Mutational analysis of a minibinder against a retroviral-like aspartic protease family protein

The target was a retroviral-like aspartic protease family protein from Phycisphaerae bacterium.

Target sequence: MGHIYADVTIRSAVGSKKAWTGRMLVDTGATDTFVPAGVLRKLGIKPVGRRGYEMADGTEHVLPFGVGVIEIHGEITGGSLVFAGEQDEPLLGVTVLESVGFWVDPRGERLIPRPPKLK

Starting minibinder sequence: LLEYLRKLNREGFRAGVIVEDEEKRGKPYLNIEVDVAFKDKNGEWVFFDLPARFSAKTSDDDITAVMRRKFERDYGRWLRRQQ

All structures and binding outcomes described here were computed, and none was measured experimentally.

1. The R6E mutation replaced Arg6 in the binder's first helix, which formed a salt bridge with target Asp7. It was predicted to be deleterious. The mutant could not be placed reliably on the target, plausibly because the charge reversal turned an attraction into a repulsion.

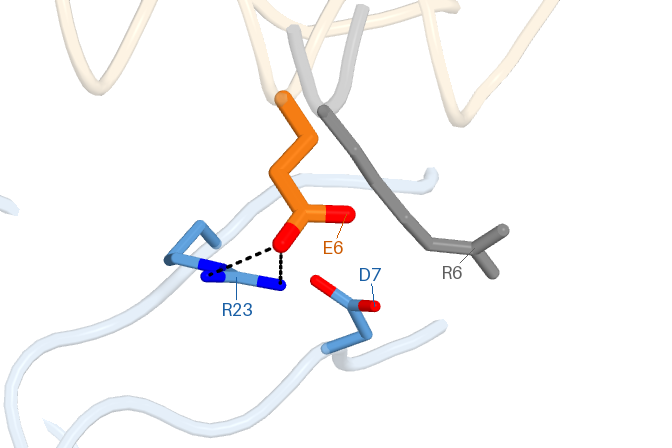
R6E near target Asp7 and Arg23, with the old side chain in gray, the new one in orange and target residues in blue. Dashes in these pictures mark polar contacts in a single prediction; the text goes by what most predictions agree on, which may be fewer bonds.

2. E20K altered Glu20, on the binder's first strand, which lay against target Lys18. Predicted affinity fell sharply, and no dependable binding arrangement emerged. A positive charge was probably unwelcome beside target Lys17 and Lys18.

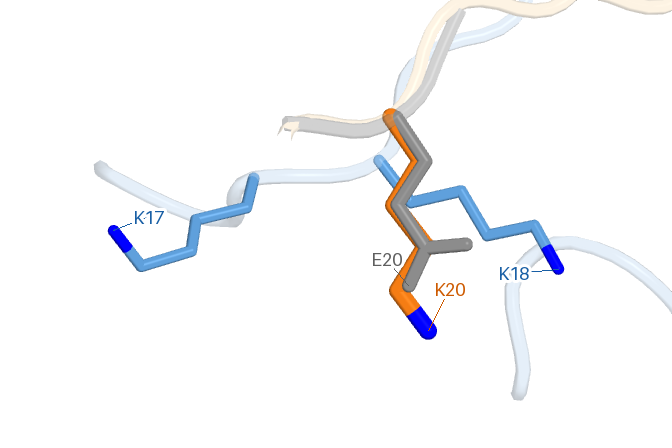
E20K, laid onto the parent's pose, with target Lys17 and Lys18.

3. On the same strand, I18F changed an isoleucine that rested against target Lys18, Trp20 and Lys42. The mutant was predicted to bind more tightly and became the parent. Phe18 kept those contacts and also reached Val39 and Leu43 in a target helix, suggesting that the larger ring filled the hydrophobic space between strand and helix more completely.

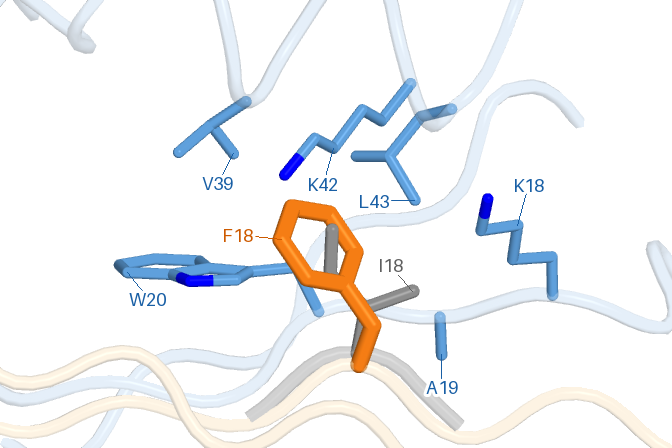
I18F with target Lys18, Ala19, Trp20, Val39, Lys42 and Leu43.

4. Binder Val17, whose backbone was hydrogen-bonded to that of target Thr21, was exchanged in V17L. Predicted binding was weaker than the parent's. The hydrogen bond persisted, so the contacts did not explain the result, although β-branched valine generally suits a strand better than leucine does.

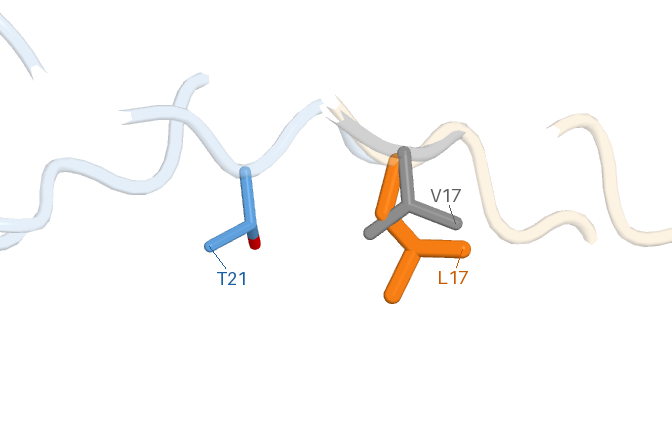
V17L beside target Thr21.

5. E20L placed leucine where binder Glu20 met target Lys18. This was predicted to impair binding severely. Leu20 touched both Lys17 and Lys18, but binder Arg14 lost its hydrogen bond to the Gln87 backbone and its contact with Glu89, while Phe18 parted from Lys18. Taken with E20K, this suggested that the negative charge mattered beside the target's lysines.

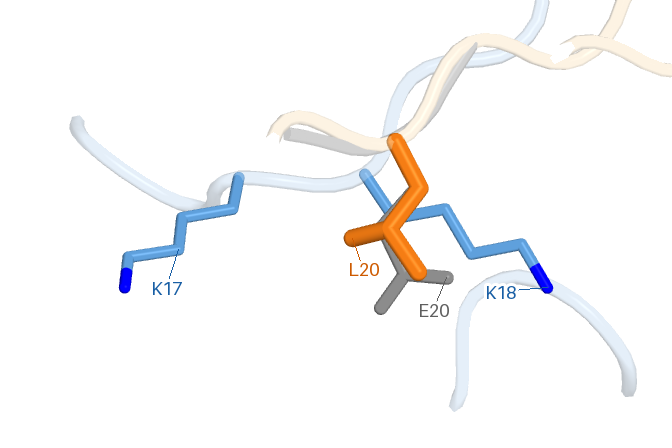
E20L with target Lys17 and Lys18.

6. In the binder's second strand, E33W replaced the glutamate that formed a salt bridge with target Lys42. The mutation was predicted to be strongly deleterious, and the complex could not be modelled with confidence. Loss of the charge pair was a likely cause, perhaps compounded by the bulk of tryptophan.

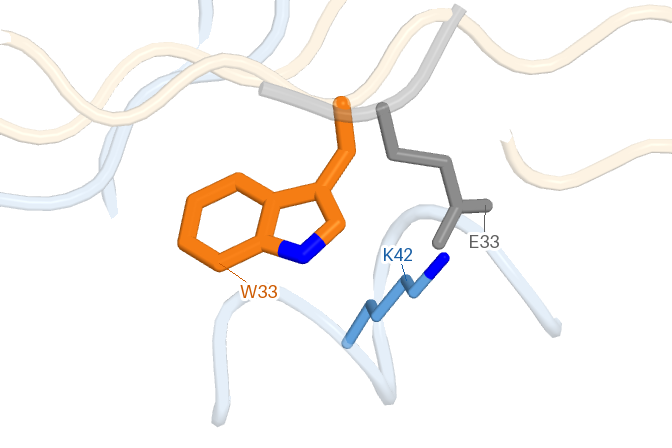
E33W beside target Lys42.

7. R14A shortened Arg14 of the binder's first strand, which hydrogen-bonded to the backbone of Gln87 and Asp88 and leaned against Glu89 and Pro90 in a target loop. Predicted affinity fell steeply. Ala14 made no consistent contact with the target, presumably lacking both the reach and the hydrogen-bond donors to engage this acidic loop.

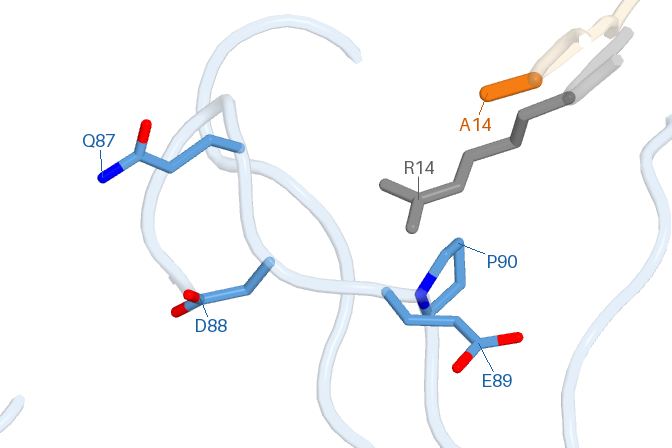
R14A with target Gln87, Asp88, Glu89 and Pro90.

8. Gly16, also on the first strand, only grazed target Trp20, Thr21 and Gly22, and G16V gave it a branched side chain. The mutant was predicted to bind far more weakly, with no credible placement on the target. Valine may have been too bulky for the space between the strands.

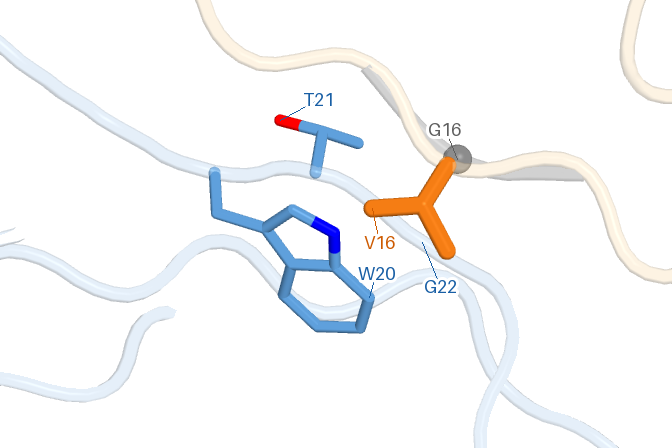
G16V, laid onto the parent's pose, with target Trp20, Thr21 and Gly22.

9. G16S/D21E combined serine at that lightly contacting glycine with glutamate in place of binder Asp21, whose backbone paired with that of target Lys17. The pair was predicted to be beneficial and was carried forward. Ser16 lay against Trp20 and hydrogen-bonded to it, while Glu21 kept the backbone bond and also rested against Lys17. The salt bridge from binder Asp35 to target Lys42 was lost. A small polar side chain may have fitted where valine did not, but neither mutation was tested alone, so the gain could not be assigned.

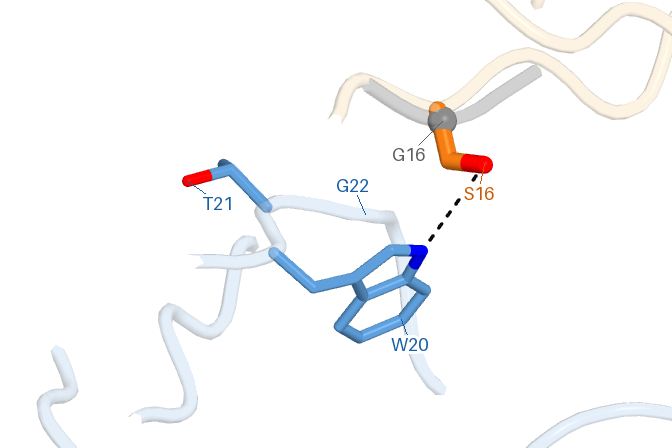
The G16S mutation of G16S/D21E, with target Trp20, Thr21 and Gly22.

10. K7A removed a lysine in the binder's first helix that had no persistent contact with the target. Predicted affinity rose, and this mutant became the parent. Ala7 did not engage the target either, leaving the gain unexplained by contacts. Alanine's preference for helices offered one possible indirect cause.

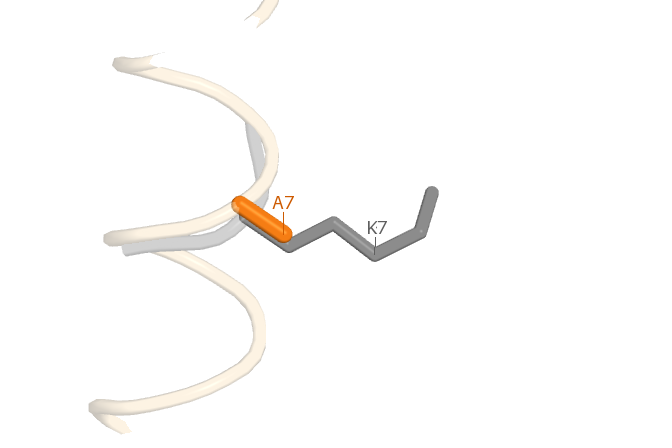
K7A, with no target residue close enough to be drawn.

11. V17L/V19I changed the binder valines whose backbones paired with target Thr21 and Ala19, respectively. Predicted binding was much weaker. Both backbone bonds survived, but binder Leu2 lost contact with Thr21, and Phe18 with Lys18, hinting that the larger side chains shifted the fit. V17L had already been unfavorable in an earlier parent, and the share due to V19I was not isolated.

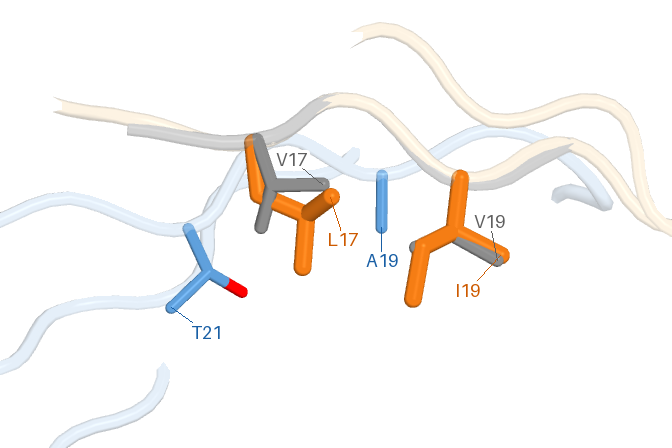
V17L/V19I with target Ala19 and Thr21.

12. V19Y introduced an aromatic ring at binder Val19, the backbone partner of target Ala19. It was predicted to impair binding. Tyr19 kept the backbone hydrogen bond but gained no steady contacts, and Phe18 again separated from target Lys18. The extra bulk may have disturbed the neighboring packing.

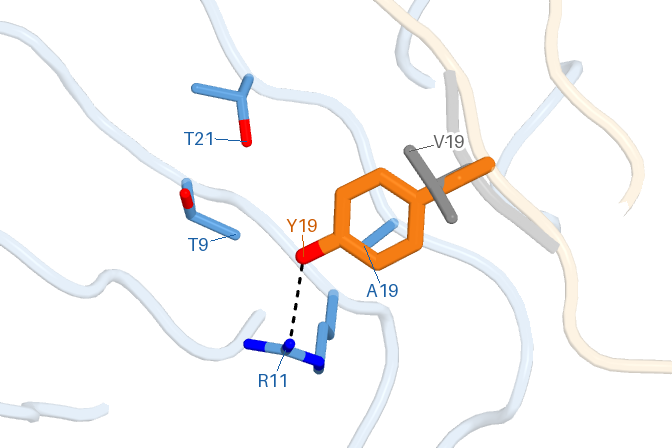
V19Y with target Thr9, Arg11, Ala19 and Thr21.

13. R14K/F18Y altered binder Arg14, which held the backbone of target Gln87 and Asp88 and touched Glu89, along with Phe18, which contacted Lys18, Trp20, Val39, Lys42 and Leu43. A large fall in affinity was predicted. Lys14 formed a salt bridge with Glu89 but lacked the backbone hydrogen bonds, and Tyr18 no longer met Lys18 or Leu43. Either the missing guanidinium group or a hydroxyl in a hydrophobic site could have been responsible.

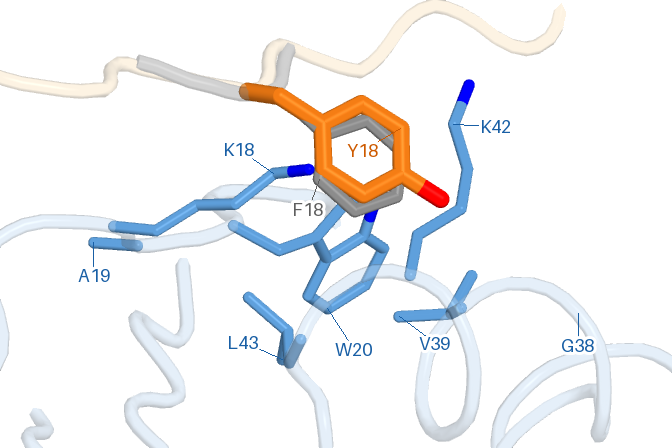
The F18Y mutation of R14K/F18Y, with target Lys18, Ala19, Trp20, Gly38, Val39, Lys42 and Leu43.

14. R14Y put tyrosine in place of the binder arginine that engaged target Gln87, Asp88 and Glu89. This mutant was predicted to bind much more weakly. Tyr14 merely brushed Arg23 and Glu89, suggesting that size could not substitute for arginine's charge and hydrogen bonding.

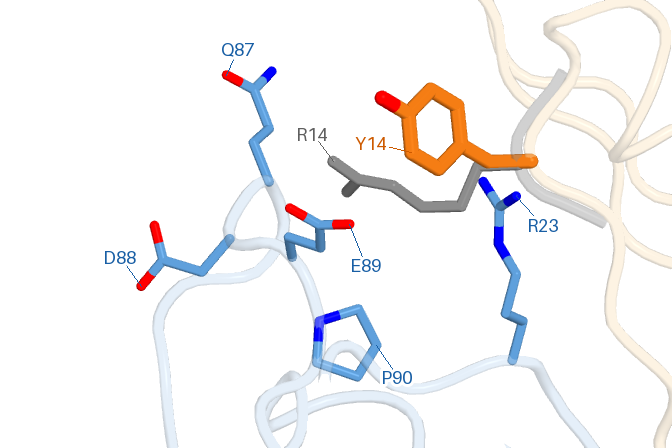
R14Y with target Arg23, Gln87, Asp88, Glu89 and Pro90.

15. R14A/F18Y again changed both binder Arg14, at the acidic loop, and Phe18, between target Trp20 and the helix. The combination was predicted to be highly deleterious. Ala14 had no lasting contact, and Tyr18 retained only Trp20, Val39 and Lys42. Since R14A alone had carried a large penalty in an earlier parent, the cost of tyrosine itself remained uncertain.

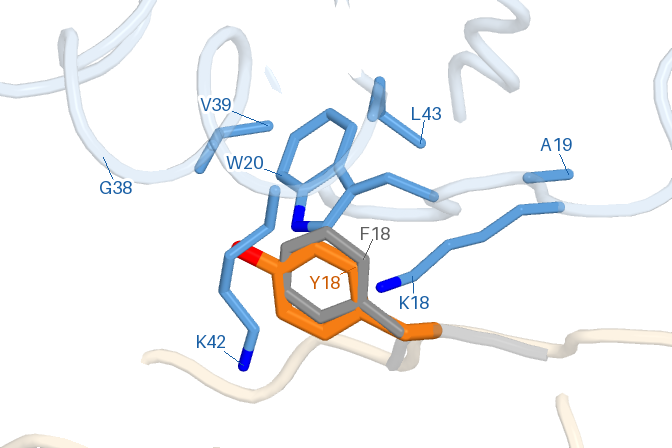
The F18Y mutation of R14A/F18Y, with target Lys18, Ala19, Trp20, Gly38, Val39, Lys42 and Leu43.

16. E33Q exchanged binder Glu33, the salt-bridge partner of target Lys42, for its neutral amide. Predicted binding was far weaker. Gln33 still hydrogen-bonded to Lys42, while Phe18 lost contact with Lys18. Because glutamine nearly matches glutamate in shape, this result and E33W together pointed to a need for the charge.

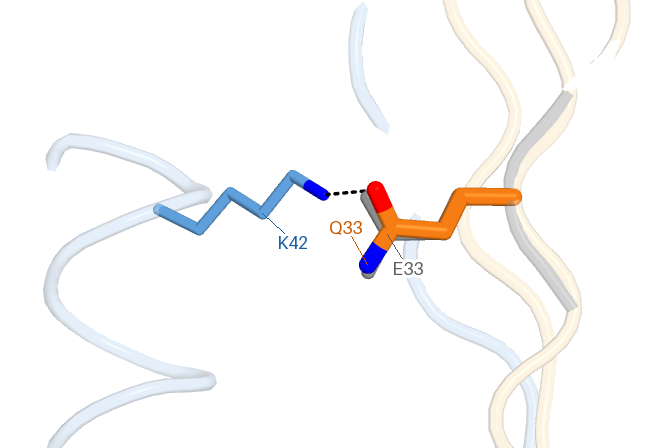
E33Q beside target Lys42.

The best design overall was mutant 10, carrying K7A/G16S/I18F/D21E. It was predicted to bind far more tightly than the starting design, through a confidently modelled interface.

Final minibinder sequence: LLEYLRALNREGFRASVFVEEEEKRGKPYLNIEVDVAFKDKNGEWVFFDLPARFSAKTSDDDITAVMRRKFERDYGRWLRRQQ

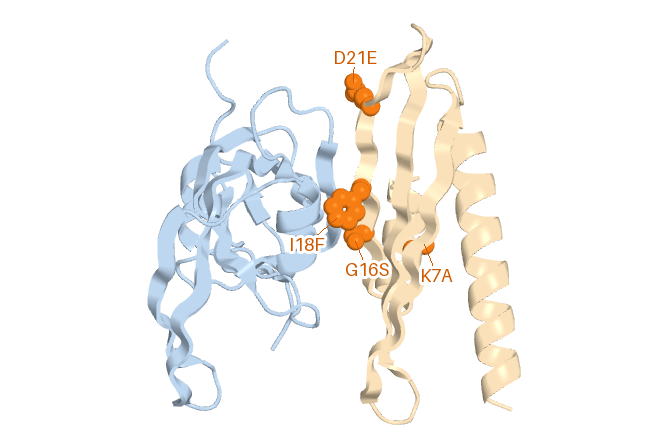
The final complex, with the target in pale blue, the binder in pale orange and side chains that differ from the start as orange spheres.

For this target, the predictions favored a binder strand pairing through residues 17, 19 and 21 with the backbone of target Thr21, Ala19 and Lys17. Valine was preferred at 17 and 19, and phenylalanine at 18, where it reached from target Trp20 to Val39 and Leu43. Around this core they favored complementary charges: binder Arg14 at the Gln87–Glu89 loop, Arg6 opposite target Asp7, Glu20 beside Lys18, and Glu33 opposite Lys42. Ser16 and Glu21 were favored as a pair, and Ala7 helped without touching the target. Binder Leu2, Asn9, Trp45 and Phe47 also made contacts but were not varied.

The predictions argued against replacing Arg14, reversing the charge at 6, removing the acid at 20 or 33, placing valine at 16, or enlarging the valines at 17 and 19. Tyrosine at 18 appeared only in unfavorable double mutants, so the evidence against it was less direct.